# Mutating a nanobody against a YlxR family protein

The surface this nanobody covers is mostly helical, with short stretches of strand and loop alongside. It is rich in alanine, with polar and charged side chains scattered among the small nonpolar ones. It belongs to a YlxR family protein from the Terrabacteria group.

Target sequence: MAPRTGPERTCVGCRTSGSKLDLIRIVRTPHGEVRVDATGRAPGRGAYVHADRACATAAIAHGSLARSLRVGLRAEEAARLGNEIEREIERDVRR

Starting nanobody: QVQLVETGGGLVQPGGSLRLSCTASGFTLSDNEMRWVRQAPGKGLEWLSGIIGIRGYTTYADSVKGRFTISRDNAKNTLYLQMNSLQPDDTAVYFCAAIVFSDNWSNIEADAQEYWGQGTQVTVSS

This is the structural model for those sequences.
Amino acid sequence: MAPRTGPERTCVGCRTSGSKLDLIRIVRTPHGEVRVDATGRAPGRGAYVHADRACATAAIAHGSLARSLRVGLRAEEAARLGNEIEREIERDVRR
Amino acid sequence: QVQLVETGGGLVQPGGSLRLSCTASGFTLSDNEMRWVRQAPGKGLEWLSGIIGIRGYTTYADSVKGRFTISRDNAKNTLYLQMNSLQPDDTAVYFCAAIVFSDNWSNIEADAQEYWGQGTQVTVSS
């Protein structure tokens, strides 16, 4: 009997599924801020991208992240989020 | 300068197989989004498959899932499409396409650029 896998989520950049352990959660907080959620439990609407720069850039470039979070991203917000994502990718090496 | 060159098209009998190649220059395949798209005679463009990311995440249109396999050789900067169980309605010009992303997060949406090869003809005929 094969062991059960953990919960899966779809990356909004590449639209393939993966384990939550391989994905970065992006959250729109109740106050409207869009941030990386390193805990996976921050309140607000969430979306997932693979810990891969190309997936994150595709999610922003194609508008799929903004659509999933139901929020517009200004250029300044995209830059801050991108930097957060890059830092999380570096940390994700340990996971 | 960005270029995409498709090869490997031709005439094949129904049930046959072909492998298309797309050699990219001017950008690194694995840093960007790659796609295969086809256009059958008298019809619009149909997206078939994509591959993205260093780990090579792949997606397929339902119409080709199970028959077509996208892959790449990053050392040769070359994208492939293995097409099996070909039928006459697979007859089309097949294009390799790329979305090349900006290095600047603040400009990603505005600066992403779409590039296309010239296409290669695949004809499936008995």
């Amino acid at each position: 009997m094969a062991p059960r896998t953990g919960p899966e989520r779809t990356c909004v950049g590449c639209r393939t599924s993966g384990s939550k352990l391989d994905l970065i959660r992006i959250v729109r907080t109740p106050h409207g801020e869009v941030r990386v959620d390193a805990t996976g439990r921050a309140p607000g609407r969430g979306a997932y991208v693979h810990a891969d720069r190309a997936c994150a850039t595709a999610a922003i470039a194609h508008g799929s992240l903004a659509r999933s979070l139901r929020v517009g991203l200004r250029a300044e917000e995209a830059a801050r989020l991108g930097n957060e994502i890059e830092r999380e990718i570096e940390r994700d090496v340990r996971r | 300068q960005v270029q995409l060159v498709e090869t490997g098209g031709g005439l094949v009998q129904p049930g046959g197989s072909l492998r298309l190649s797309c050699t990219a220059s001017g950008f690194t395949l694995s840093d960007n989004e790659m796609r295969w798209v086809r256009q059958a005679p008298g019809k619009g463009l149909e997206w078939l498959s994509g591959i993205i990311g260093i780990r090579g995440y792949t997606t397929y249109a339902d119409s080709v899932k199970g028959r077509f396999t996208i892959s790449r050789d990053n050392a040769k900067n070359t994208l492939y499409l293995q097409m099996n169980s070909l039928q006459p309605d697979d007859t089309a010009v097949y294009f390799c396409a790329a979305i090349v992303f900006s290095d600047n997060w603040s400009n990603i949406e505005a600066d992403a650029q779409e590039y296309w090869g010239q296409g290669t003809q695949v004809t499936v005929s008995s």

Residues are numbered sequentially along each chain, without an antibody numbering scheme. Nothing here is measured: both the structures and the outcomes are computed predictions.

The 126-residue nanobody meets the target with all three binding loops, CDR1, CDR2 and CDR3. Each candidate is made from the best design so far and compared with it.

## Ile52→Trp

Set against the starting design, the Ile52→Trp candidate is predicted to be a far weaker binder. Ile52, in CDR2, rests against the target's Cys14, Ala54 and Cys55. With tryptophan there, the nanobody has no reliable placement on the target. The likely reason is that a double ring is too bulky for a space that suits isoleucine. Ile52 stays.

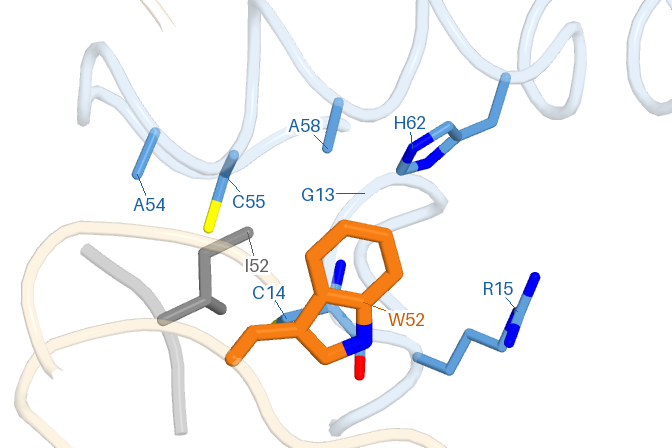
Ile52→Trp, with the old side chain in gray, the new one in orange and target residues, including Cys14, Ala54 and Cys55, in blue. In every panel, a dashed line is a polar contact in that particular model; the text follows the consensus of the predictions, so the two can differ.

## Ser106→Asp

Introduced into the same design, Ser106→Asp produces a large loss in predicted binding. This CDR3 serine only grazes the target's Ala75 and Ala79, yet the mutant's position on the target is uncertain. Aspartate is larger and charged, and the alanines probably offer nothing to replace the water it would shed. The mutation is dropped.

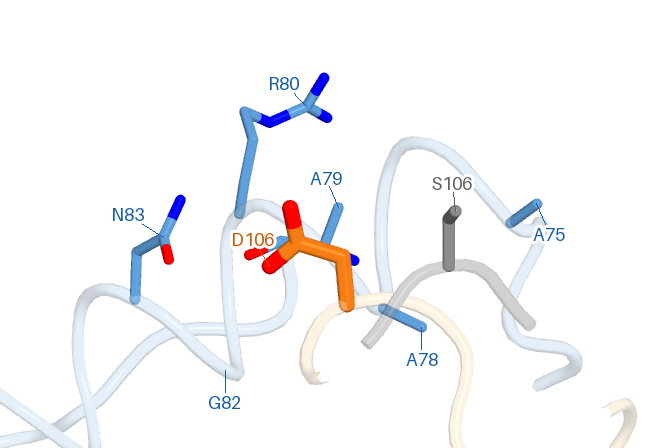
Ser106→Asp laid onto the earlier design's pose, near target residues Ala75, Ala78 and Ala79.

## Tyr57→Arg

Introduce Tyr57→Arg and what you get is a decline in modelled binding. In CDR2, Tyr57 lies against the target's Cys14, His50, Asp52 and Cys55. Arginine could in principle pair with that aspartate, but no dependable complex emerges. A flexible, charged chain seems a poor substitute for the flat ring, and tyrosine remains.

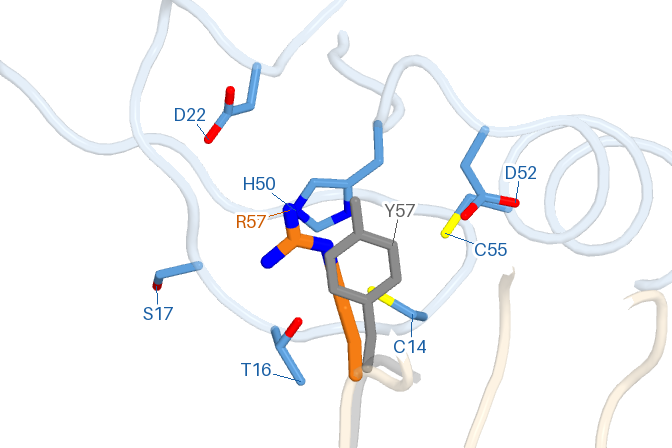
Tyr57→Arg among target residues including Cys14, His50, Asp52 and Cys55.

## Tyr57→Leu

Against this target, Tyr57→Leu is expected to make for a far worse binder. Leucine offers nonpolar surface to the same patch, but it is shorter and has no ring, and again the complex is poorly defined. Both substitutions together suggest that the shape and reach of tyrosine matter beyond hydrophobicity. Leucine is set aside.

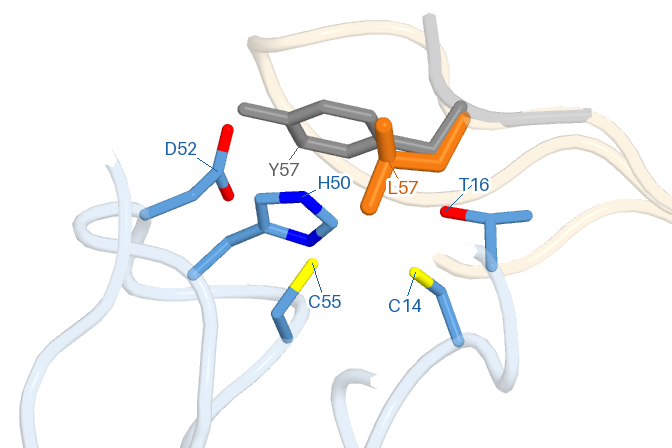
Tyr57→Leu laid onto the earlier design's pose, with target residues Cys14, His50, Asp52 and Cys55.

## Glu33→Leu

The Glu33→Leu candidate, set against the start, is a weaker binder in the prediction. Glu33, in CDR1, leans on the target's His62 and hydrogen bonds to it. Leucine's side chain cannot make that bond, which may be why the nanobody no longer settles convincingly on the target. Glutamate is retained.

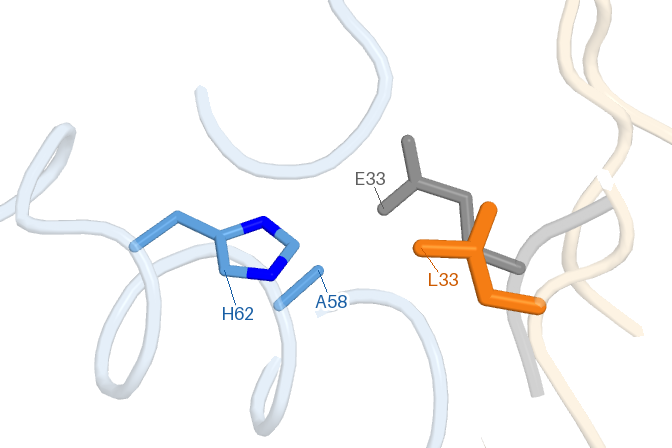
Glu33→Leu beside target residues Ala58 and His62.

## Trp105→Gln

Placed in the starting design, Trp105→Gln produces a steep loss in computed binding. This CDR3 tryptophan spreads across the target's Arg53, Ala56, Thr57, Ile60, Ala79, Gly82 and Glu86, and also hydrogen bonds to that glutamate. Glutamine can donate a hydrogen bond too, but presumably cannot bridge two helices as the broad ring does. No trustworthy arrangement results, and Trp105 stays.

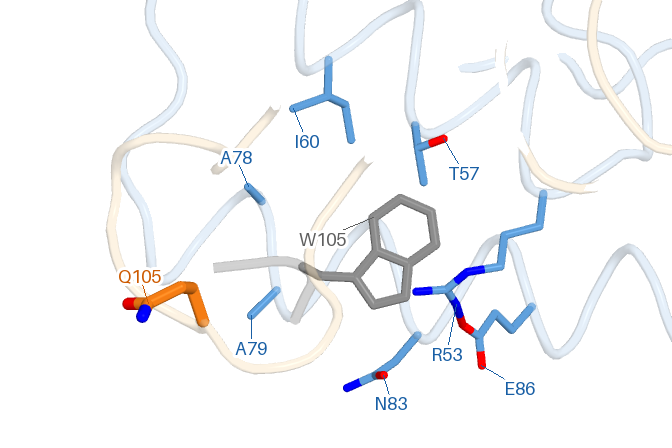
Trp105→Gln laid onto the earlier design's pose, with target residues including Arg53, Ile60, Ala79 and Glu86.

## Ile54→His and Arg55→Lys

Introduce Ile54→His with Arg55→Lys and you get an improvement in predicted binding. Both sit in CDR2. Position 54 makes a backbone hydrogen bond to the target's Asp52 before and after, while position 55 only brushes that residue in either form. These unchanged contacts do not explain the gain, and neither mutation can take the credit alone. Both are carried forward in the best design so far.

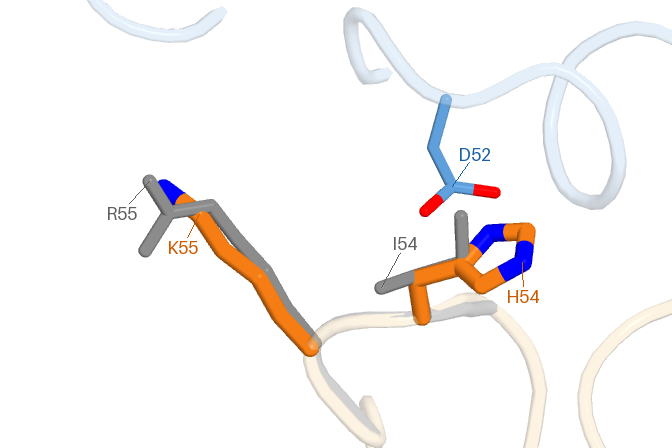
Ile54→His and Arg55→Lys next to the target's Asp52.

## Ser106→Ile and Ile108→Asn

Together, Ser106→Ile and Ile108→Asn make for a far worse predicted binder. In CDR3, Ser106 skims the target's Ala75 and Ala79, while Ile108 presses against its Thr57, Ile60 and Ala61. The double mutant cannot be placed with any certainty. Isoleucine may crowd position 106, asparagine may spoil the nonpolar contact at 108, or both may happen. Neither is kept.

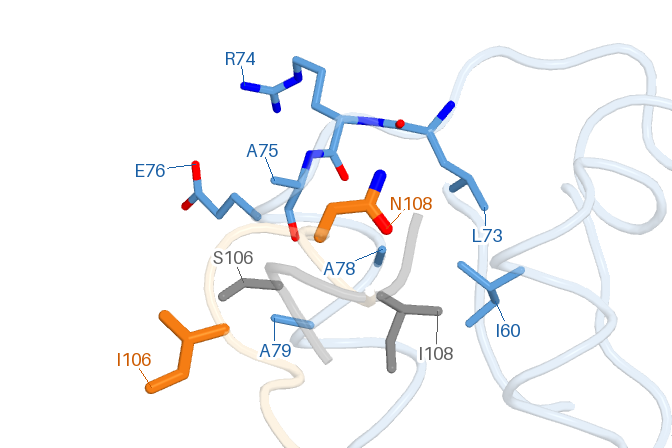
Ser106→Ile and Ile108→Asn laid onto the earlier design's pose, near target residues including Ile60, Ala75 and Ala79.

## His54→Lys

The His54→Lys candidate, set against the best design so far, is predicted to be a stronger binder. The backbone hydrogen bond to the target's Asp52 persists, and over in CDR3, Ser106 now nestles against the target's Ala75. A positive charge near the aspartate could help, although no salt bridge appears. Lys54 is carried forward.

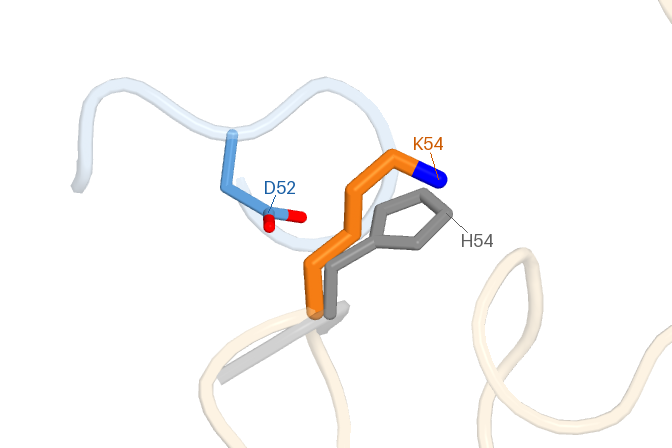
His54→Lys beside the target's Asp52.

## Lys55→Arg and Glu114→Asn

Introduced into the best design so far, Lys55→Arg and Glu114→Asn produce essentially no net change in modelled binding. Lys55 lightly touches the target's Asp22 and Asp52, and arginine keeps the charge and the touch on the latter. Position 114, in CDR3, has no lasting target contact in either form. Both positions look peripheral, and the pair is not adopted.

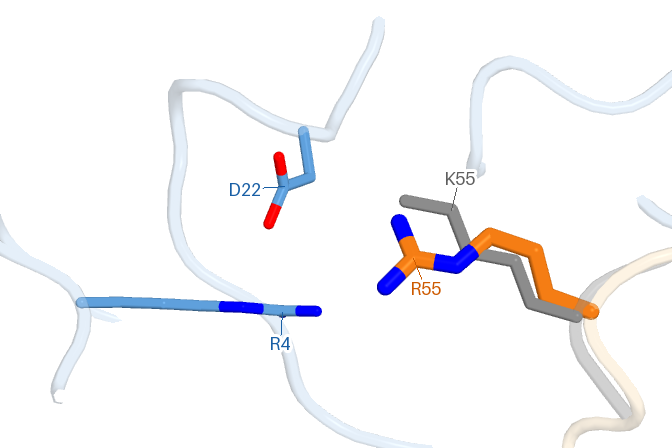
Lys55→Arg with target residues Arg4 and Asp22.

## Thr58→Pro

Introduce Thr58→Pro and the result is a decline in expected binding. Either residue at this CDR2 position only grazes the target's Thr16. Its neighbours actually gain contacts, Tyr57 with the target's Thr16 and Thr59 with its Arg15, so the contacts do not account for the loss. Proline restricts the backbone and removes an amide hydrogen, which might strain this segment. Thr58 stays.

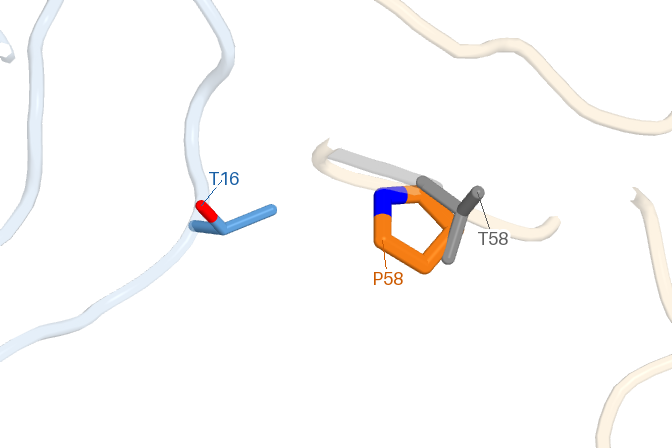
Thr58→Pro next to the target's Thr16.

## Thr59→Val and Ile99→Met

Thr59→Val with Ile99→Met makes for a far worse binder in the computation. In CDR2, Thr59 skims the target's Cys14, Arg15 and Thr16, whereas valine sits firmly against that last residue. In CDR3, Ile99 rests on the target's His62, which methionine hardly touches.

Elsewhere in the nanobody, Tyr57 gains contact with the target's Asp52, but Ser106 and Glu109 lose their hold on its Ala75 and Ala61, respectively. Looser packing around the target's histidine is a plausible cause, though the two mutations cannot be separated. Both are discarded.

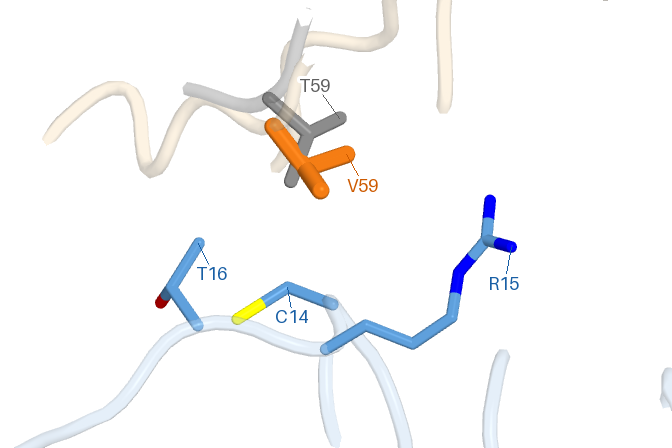
Thr59→Val with target residues Cys14, Arg15 and Thr16.

## Asp111→Leu

Compared with the best design so far, the Asp111→Leu candidate is a stronger predicted binder. Asp111, in CDR3, has no stable contact with the target, while leucine settles onto the target's Thr57, Ile60 and Ala61. Covering this largely nonpolar helix face with a nonpolar side chain probably explains the gain.

Other contacts shift as well. The nanobody's Phe101 trades the target's Ala61 for Ala54, and its Ile108 gains the target's Ala75. Its Glu33 and Trp105 pack less closely on the target's His62 and Glu86, respectively, but keep their hydrogen bonds. Leu111 is carried forward.

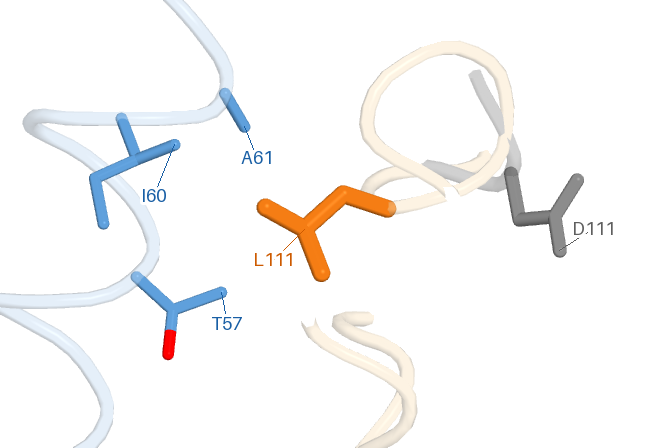
Asp111→Leu with the old binder laid onto the new pose, beside target residues Thr57, Ile60 and Ala61.

## Glu33→Gln

Added to this updated design, Glu33→Gln produces a loss in computed binding. Glutamine still hydrogen bonds to the target's His62. In CDR3, Asp103 gains a salt bridge with the target's Arg53, while Trp105 loses contact with the target's Ala56. Since leucine and glutamine both fall short at position 33, the negative charge may matter beyond the hydrogen bond itself. Glu33 remains.

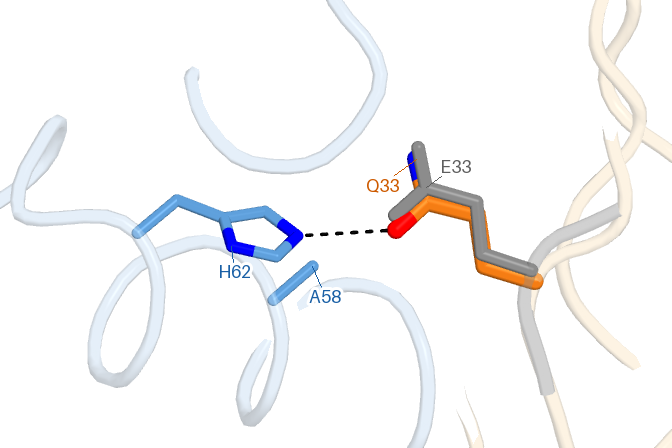
Glu33→Gln beside target residues Ala58 and His62.

## Lys54→Ser and Gln113→Ile

Introduce Lys54→Ser alongside Gln113→Ile and what you get is a decline in predicted binding. Serine keeps the backbone hydrogen bond to the target's Asp52 and also bonds to it through the side chain. Position 113, in CDR3, makes no persistent contact either way. The nanobody's Tyr57 picks up the target's Asp52, and its Trp105 exchanges the target's Ala56 for Asn83.

Losing lysine's charge may outweigh the added bond, but the mutation at 113 could also be responsible. The pair is dropped.

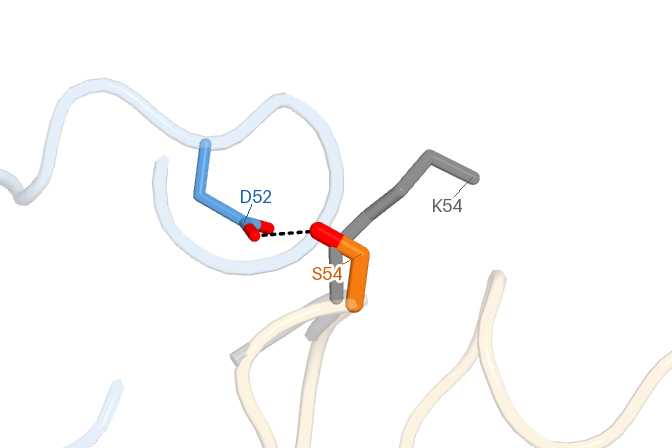
Lys54→Ser next to the target's Asp52.

## Ile108→Leu and Glu109→Asp

Against the target, Ile108→Leu and Glu109→Asp make for a binder of about the same predicted strength. Both are conservative CDR3 mutations. Ile108 by now lies against the target's Ala75 and Ala78, and leucine does likewise. Neither acid at 109 holds a steady contact. The nanobody's Trp105 gains the target's Ile85, with no evident benefit, and the mutations are not adopted.

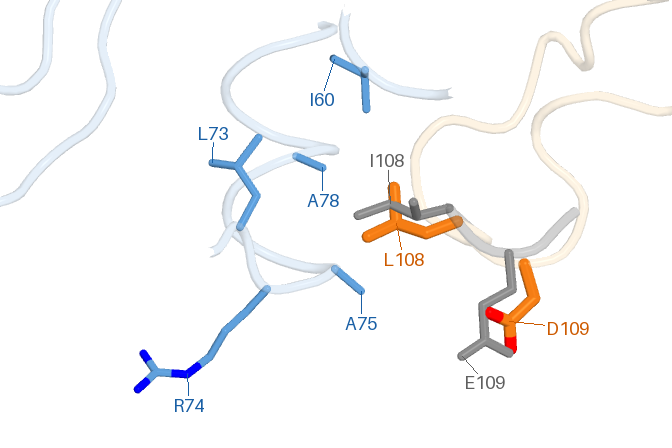
Ile108→Leu and Glu109→Asp near target residues including Ile60, Ala75 and Ala78.

## The final design

The best design overall differs from the start by Ile54→Lys, Arg55→Lys and Asp111→Leu. It is predicted to bind far better than the start, and its interface is modelled with confidence.

Final sequence: QVQLVETGGGLVQPGGSLRLSCTASGFTLSDNEMRWVRQAPGKGLEWLSGIIGKKGYTTYADSVKGRFTISRDNAKNTLYLQMNSLQPDDTAVYFCAAIVFSDNWSNIEALAQEYWGQGTQVTVSS

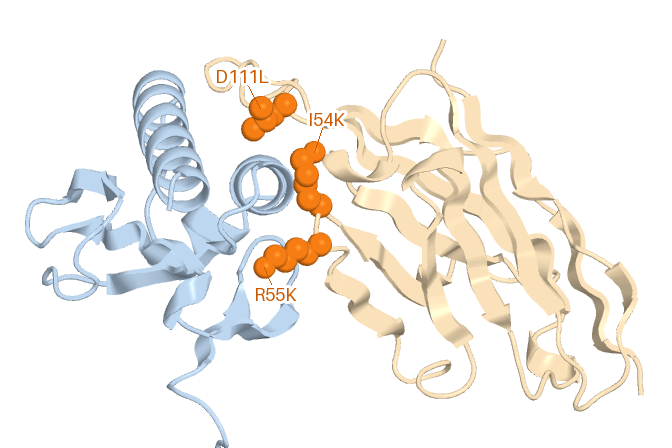
The whole final complex, with the target in pale blue, the nanobody in pale orange and the side chains that differ from the start as orange spheres.

## What this target wants from a binder

The predictions favor nonpolar coverage of the target's helices by CDR3. Trp105 supplies a broad ring that spans two helices and hydrogen bonds to the target's Glu86. Leu111 covers the target's Thr57, Ile60 and Ala61, with the nanobody's Phe101 on the same helix. Position 108 appears to accept isoleucine or leucine.

In CDR2, they favor a compact isoleucine at 52 and an aromatic tyrosine at 57, both against the target's Cys14 and Cys55, plus lysine at 54 near the target's Asp52. The target's His62 is best served by a negatively charged glutamate at nanobody position 33, with Ile99 alongside.

The predictions argue against extra bulk at 52, losing the rings at 57 or 105, a neutral residue at 33, proline at 58 and aspartate at 106. They also caution against judging a mutation by added contacts alone: on this surface, matching each side chain's size, shape and charge to its patch appears to matter more.